# Designing a nanobody against a PepSY domain-containing protein

The nanobody covers a surface of β-strands, where hydrophobic side chains lie among polar and charged ones. The target is a PepSY domain-containing protein from Dysgonomonas, possibly one domain of it. All structures and binding effects here are predictions from modelled interfaces, not measurements.

Target: MNKLHISFISMLMTLLLFSCKELTTEGLRQHIKEEITTEVAQINGVKVIDFQMVHEQGNYYNGTLTTKENGEVFVYDVIVTYDGSNYKWEIITE

Starting nanobody: QVQLQESGGGLVQAGGSLRLSCAASGISGLETVMAWYRQTPGKQRERIAIIISDDRIKYVDSVKGRFTISRDDAKNTMYLQMNSLIPEDTAVYYCNLIVVADDYHGTFWGRGTQVTVSS

Co-folded model of the target and the binder:
Amino acid sequence: MNKLHISFISMLMTLLLFSCKELTTEGLRQHIKEEITTEVAQINGVKVIDFQMVHEQGNYYNGTLTTKENGEVFVYDVIVTYDGSNYKWEIITE
Amino acid sequence: QVQLQESGGGLVQAGGSLRLSCAASGISGLETVMAWYRQTPGKQRERIAIIISDDRIKYVDSVKGRFTISRDDAKNTMYLQMNSLIPEDTAVYYCNLIVVADDYHGTFWGRGTQVTVSS
């Protein structure tokens, strides 16, 4: 689960263009949490517990993802970019 | 019902130290992850330290080597020892707790405690 396909960003871009709305930080956080949750639902024994996100600077946001994976708790950094029209996220694994 | 109470904030001169505490109630028997956040006026909160377990602790670079997070599970209390304080550390510090038990999840925040570092 190391990369997002551009198609997820494209679907969200189409929705934003029709609504003429920019996402707030909280709206962006909720959309990304939902996408990550959907992605990990396909992995046996993995679930999302919590996702937090803060605006860092410019288009960059820093996320914190908490999961439970086969009974063990993990915490990941998540790099997020959002330019008002398009966003992407990447979970940082070691 | 989970409740968090921060203490230990205050005014300190640059180069000084403070120890913050976060007492948690309503978490008996629950598996938890705890963290410290801080917020300066005009900015959003940032996570500065997180303790997943005694041997899995993360810090942001700006506090690494100066701040130490710890927890006392017998007292359900988390601490942040802050040494070598600088004016840039001036912020409201928030306790964060995530319940990660298999059959119950929740995210909880304290009310915050002000730390002011004078030059």

Numbering is sequential along each chain rather than by an antibody scheme. Every substitution is in the binder, and each variant is built on and compared with the current lead, initially the starting nanobody.

## 1. What do isoleucine 50 to glycine and isoleucine 52 to lysine do?

Result: The variant is a far poorer predicted binder, with no reliable pose. Both CDR2 isoleucines pack against target Val75 in the lead. Removing one side chain and charging the other probably spoils that hydrophobic cover.

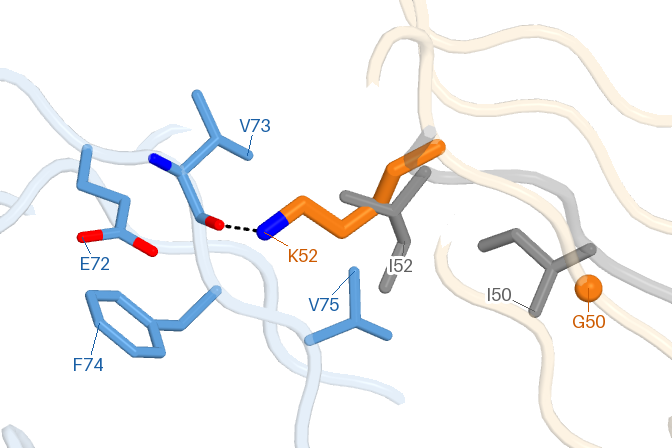
Isoleucine 50 to glycine and isoleucine 52 to lysine near target Glu72, Val73, Phe74 and Val75, with old side chains gray, new ones orange and target residues blue. Here and below, any dashes link polar atoms that lie close in one sampled model; a bond that most other predictions lack is treated as absent in the text.

## 2. What about isoleucine 52 to leucine with lysine 58 to valine?

Result: The pair underperforms badly in silico, leaving the binder's placement uncertain. In CDR2, Ile52 packs on target Val75 and Lys58 hydrogen-bonds to its backbone. Leucine branches differently and valine's side chain cannot donate that bond, so either may matter.

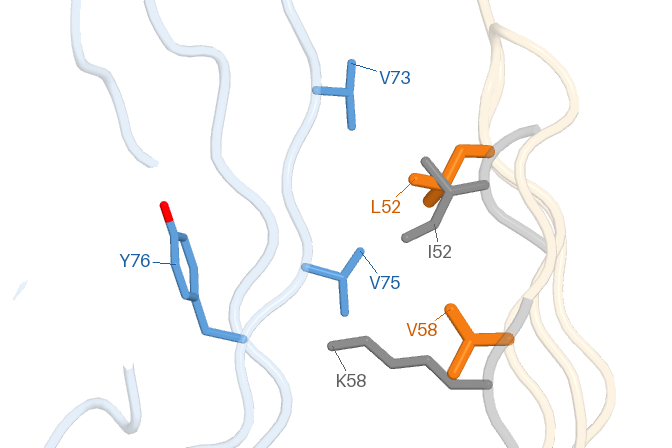
Isoleucine 52 to leucine and lysine 58 to valine near target Val73, Val75 and Tyr76.

## 3. How do isoleucine 98 to phenylalanine and alanine 101 to valine fare?

Result: They are computed to be strongly unfavorable, and no dependable complex emerges. In CDR3, Ile98 rests against target Asp50 and Ala101 grazes target Lys68. Both replacements are larger, suggesting crowding.

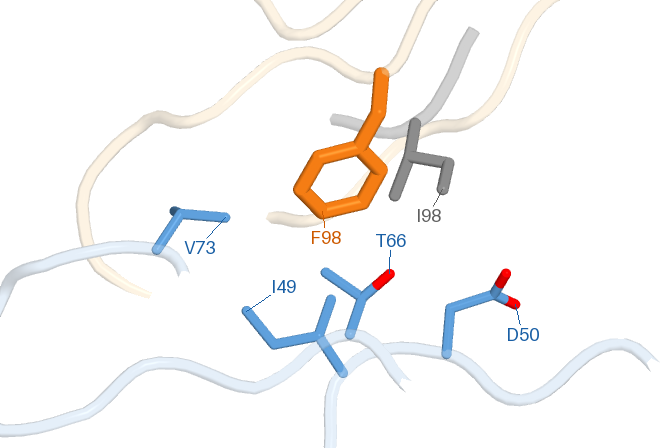
Isoleucine 98 to phenylalanine near target Ile49, Asp50, Thr66 and Val73.

## 4. What does glutamate 31 to tryptophan do?

Result: It scores about level with the current lead, which stays. This CDR1 position gives up its salt bridge to target Lys68, and binder Val100 loses its backbone hydrogen bond there. New packing by binder Val33, Ile98 and Val100 may compensate.

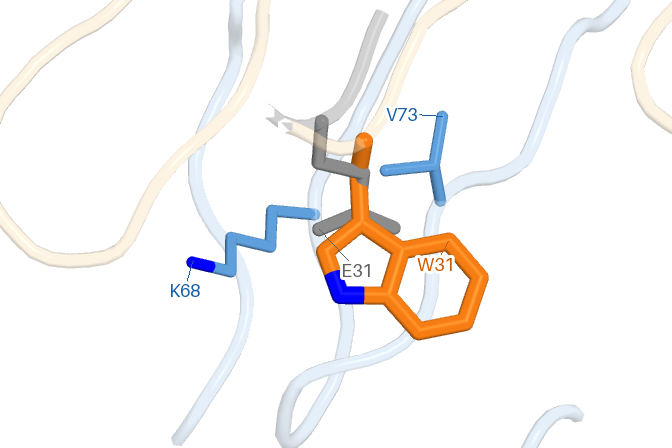
Glutamate 31 to tryptophan near target Lys68 and Val73.

## 5. And valine 33 to phenylalanine?

Result: The substitution is expected to reduce affinity, and the pose becomes uncertain. Val33 in CDR1 only brushes target Val73, but the space there may not admit a ring.

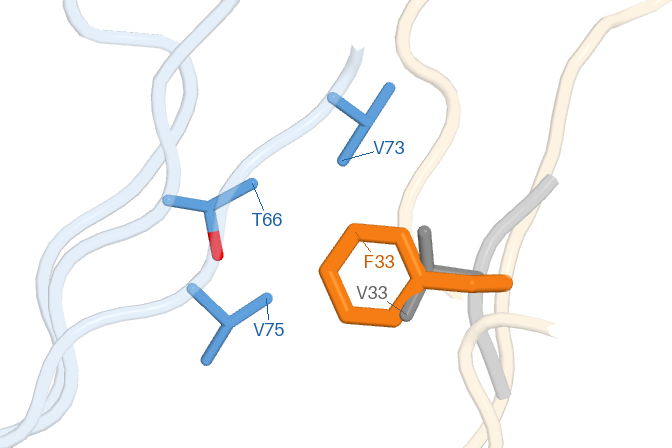
Valine 33 to phenylalanine near target Thr66, Val73 and Val75.

## 6. What follows from valine 100 to alanine?

Result: This variant outperforms the current lead in silico and replaces it. Ala100 in CDR3 keeps the backbone hydrogen bond to target Lys68 but gives up packing on target Val73. Binder Glu31 now meets that valine and Ile52 reaches target Phe74, although Lys58 loses its bond to target Val75. A smaller side chain may let neighboring loops settle closer.

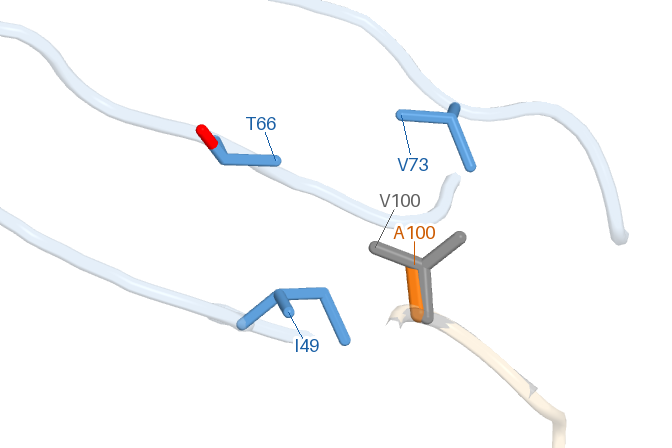
Valine 100 to alanine near target Ile49, Thr66 and Val73.

## 7. How do lysine 58 to leucine and aspartate 102 to glutamate compare?

Result: They score far below the current lead, without a trustworthy pose. Lys58 lies loosely by target Val75 and Asp77, while Asp102 in CDR3 forms a salt bridge with target Lys68. Either losing the positive charge or lengthening the acid could be responsible.

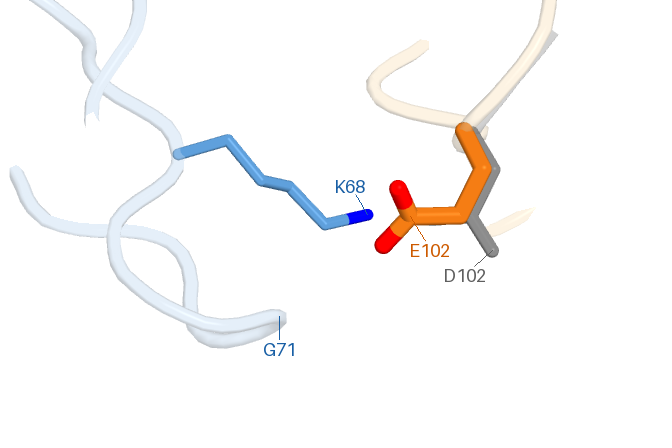
Aspartate 102 to glutamate near target Lys68 and Gly71.

## 8. What about isoleucine 98 to valine with alanine 100 to tyrosine?

Result: The variant is a poorer predicted binder with an unresolved placement. In the lead, Ile98 packs on target Asp50 and Ala100's backbone bonds to target Lys68. Tyrosine is the likelier problem, since shrinking position 100 helped.

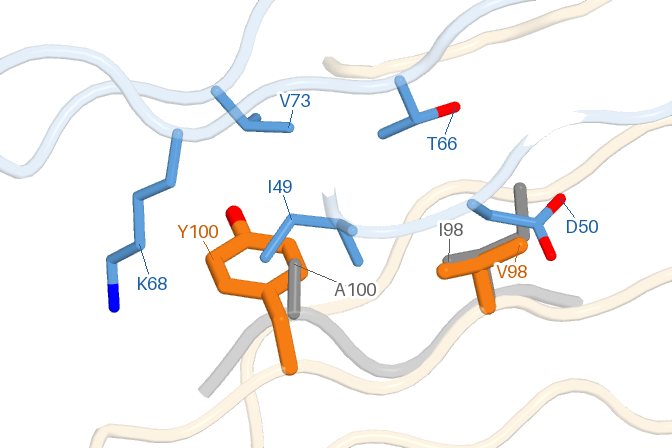
Isoleucine 98 to valine and alanine 100 to tyrosine near target Ile49, Asp50, Thr66, Lys68 and Val73.

## 9. What do lysine 58 to valine and isoleucine 98 to leucine do?

Result: A large reduction in affinity is expected, and no convincing pose remains. Valine removes the charge near target Asp77, while leucine reshapes the side chain against target Asp50. Their effects cannot be separated.

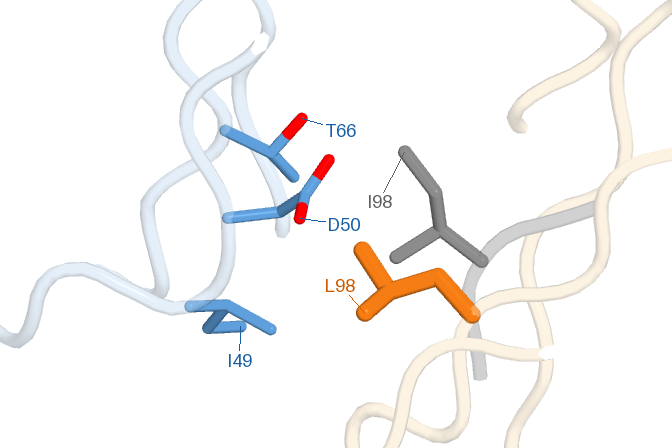
Isoleucine 98 to leucine near target Ile49, Asp50 and Thr66.

## 10. How do valine 33 to serine and alanine 100 to glutamine fare?

Result: The combination is computed to be highly unfavorable and finds no clear binding arrangement. Val33 skims target Thr66, Val73 and Val75, and Ala100 bonds to target Lys68. Polar replacements may suit this largely hydrophobic neighborhood poorly, and glutamine also adds bulk.

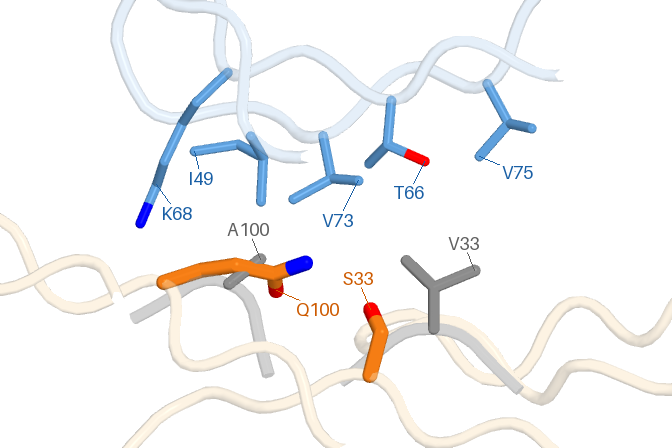
Valine 33 to serine and alanine 100 to glutamine near target Ile49, Thr66, Lys68, Val73 and Val75.

## 11. What does glutamate 31 to tryptophan do alongside Ala100?

Result: This time it underperforms in silico. Glu31 both pairs with target Lys68 and packs on target Val73, whereas tryptophan holds no lasting contact. Binder Thr32 takes up the valine, but Arg56's salt bridge to target Glu72 is among further losses. A substitution's effect can depend on its background.

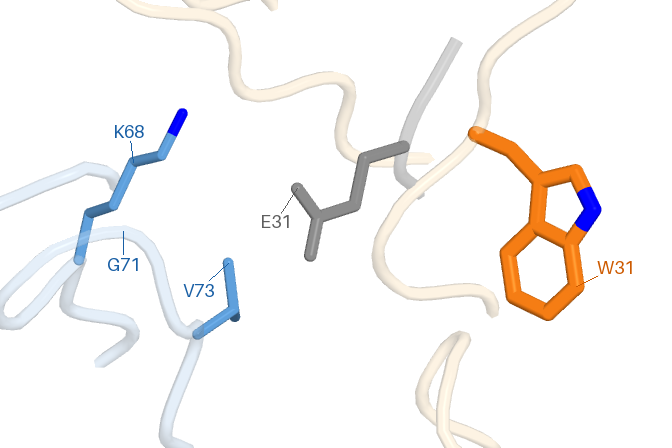
Glutamate 31 to tryptophan near target Lys68, Gly71 and Val73.

## 12. And aspartate 102 to tyrosine?

Result: It scores below the current lead. The salt bridge to target Lys68 dwindles to a glancing contact. Binder Lys58 regains its hydrogen bond to target Val75, apparently too little to offset the missing charge.

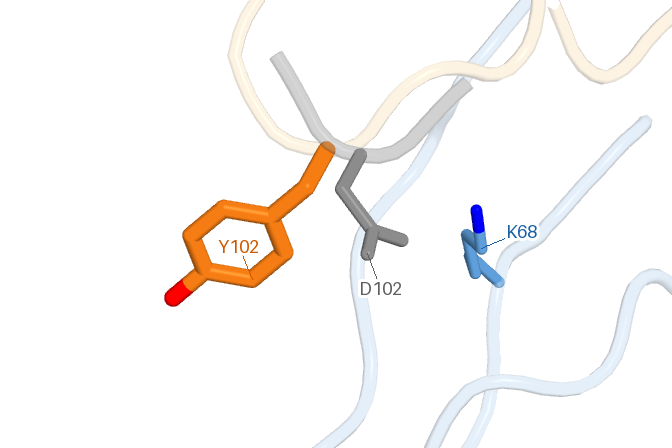
Aspartate 102 to tyrosine near target Lys68.

## 13. What follows from isoleucine 98 to valine with threonine 107 to proline?

Result: The variant is a far better predicted binder and becomes the current lead. Val98 still packs on target Asp50, while position 107 in CDR3 trades a hydrogen bond to that aspartate for packing on target Gln52. Binder Tyr37 and Asn96 gain hydrogen bonds to Gln52, and Val33 packs on target Val75. Losses include Asp102's salt bridge. Proline may stiffen the loop helpfully, but neither substitution can be credited alone.

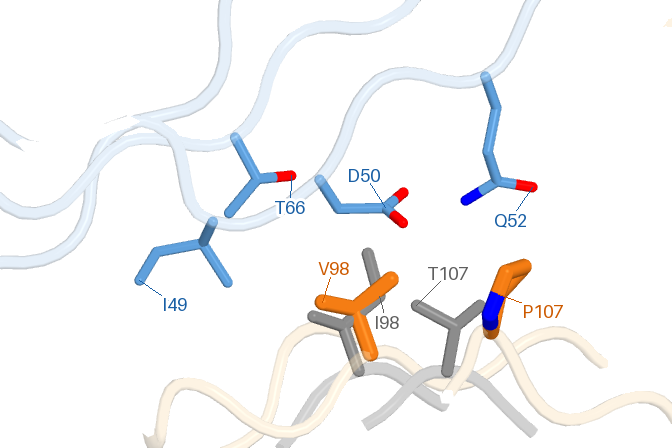
Isoleucine 98 to valine and threonine 107 to proline near target Ile49, Asp50, Gln52 and Thr66.

## 14. How do isoleucine 52 to tryptophan and arginine 56 to asparagine compare?

Result: They underperform severely in silico, with no credible pose. Ile52 spans target Val73, Phe74 and Val75, while Arg56 in CDR2 pairs with target Glu72 and bonds to the Val73 backbone. Tryptophan may crowd this strand, and asparagine lacks arginine's charge and reach.

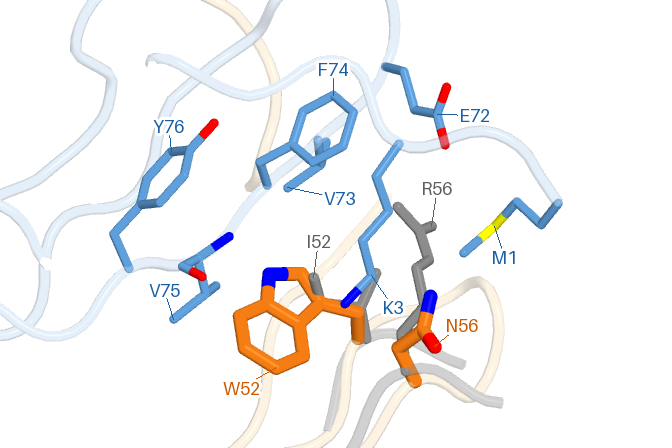
Isoleucine 52 to tryptophan and arginine 56 to asparagine, laid onto the earlier pose, near target Glu72, Val73, Phe74 and Val75.

## 15. What about glutamate 31 to alanine with isoleucine 52 to lysine?

Result: Predicted binding is far poorer, and the placement is unreliable. Alanine cannot form the salt bridge to target Lys68, and lysine puts a charge against the hydrophobic stretch from target Val73 to Val75. Both plausibly contribute.

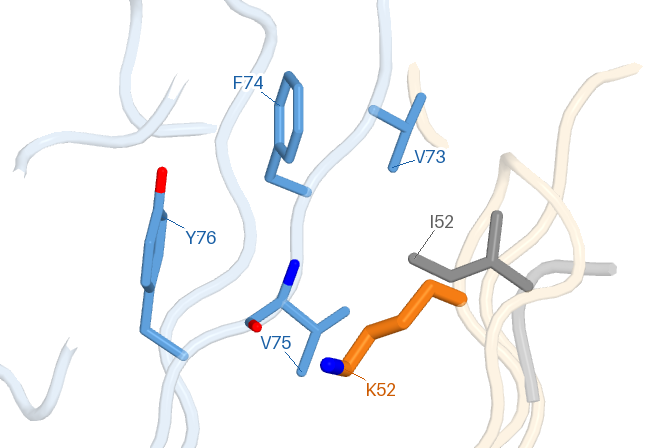
Isoleucine 52 to lysine, laid onto the earlier pose, near target Val73, Phe74, Val75 and Tyr76.

## 16. What do asparagine 96 to aspartate and proline 107 to alanine do?

Result: The pair is expected to reduce affinity sharply and yields no settled complex. Both CDR3 residues engage target Gln52 in the lead. Aspartate loses a hydrogen-bond donor and may repel target Asp50, while alanine lacks proline's rigid packing ring.

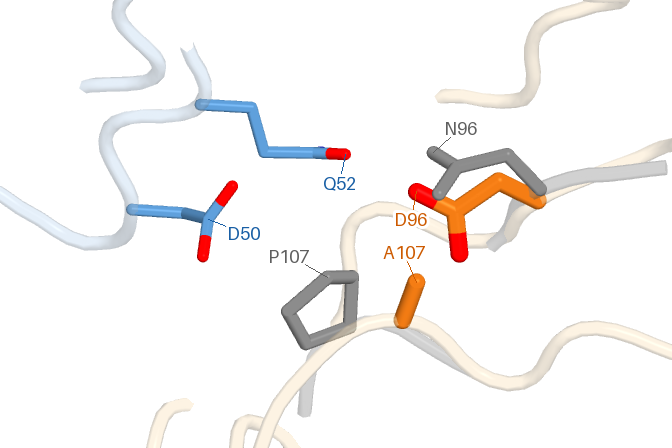
Asparagine 96 to aspartate and proline 107 to alanine, laid onto the earlier pose, near target Asp50 and Gln52.

## 17. How do isoleucine 50 to leucine and histidine 105 to glycine fare?

Result: The variant scores above the current lead and takes its place. Leu50 keeps the packing on target Val75 and binder Lys58 joins in, while Tyr37 loses its bond to target Gln52. Position 105 in CDR3 has no stable target contact before or after. Fuller cover of Val75 may explain the gain, but neither substitution is isolated.

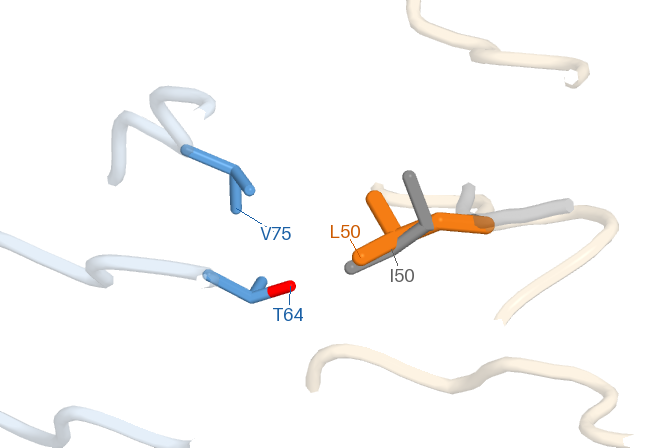
Isoleucine 50 to leucine near target Thr64 and Val75.

## 18. What does isoleucine 52 to tryptophan do alone?

Result: It is computed to be strongly unfavorable. Tryptophan still packs on target Val75 and adds a hydrogen bond to the Val73 backbone, but the pose shifts. Despite other new contacts, binder Glu31 loses its hold on target Lys68 and Val73, and Val33 leaves Val75. The ring seemingly fits only by displacing the binder.

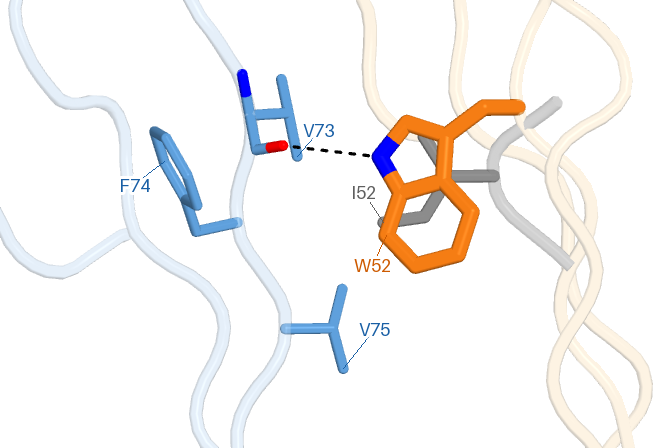
Isoleucine 52 to tryptophan near target Val73, Phe74 and Val75.

## What this target wants

The best design is variant 17, carrying Leu50, Val98, Ala100, Gly105 and Pro107. It is a far better predicted binder than the start, with a confidently modelled interface.

Final nanobody: QVQLQESGGGLVQAGGSLRLSCAASGISGLETVMAWYRQTPGKQRERIALIISDDRIKYVDSVKGRFTISRDDAKNTMYLQMNSLIPEDTAVYYCNLVVAADDYGGPFWGRGTQVTVSS

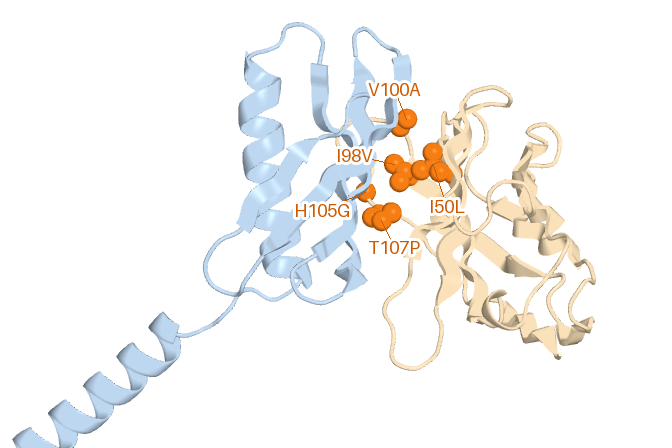
The final complex, with the target pale blue, the binder pale orange and side chains that differ from the start as orange spheres.

The predictions favor modest aliphatic side chains over target Val75: binder Val33, Leu50 and Ile52, joined by Lys58. Along CDR3 they favor a small Ala100 beside target Val73 and Lys68, Val98 against target Asp50, and the neutral Asn96 amide and Pro107 ring at target Gln52.

Complementary charges surround this packing. Binder Glu31 pairs with target Lys68, Arg56 with Glu72, and Asp102 now with Lys47. Framework Arg47, never varied, engages target Asp77 and Thr64.

The predictions argue against aromatic bulk at binder positions 33 and 52, and against tryptophan at 31 or tyrosine at 102 beside Ala100. Lysine at 52, larger residues at 100, phenylalanine or leucine at 98, and replacement of Lys58 also look unpromising, though that evidence comes only from paired substitutions.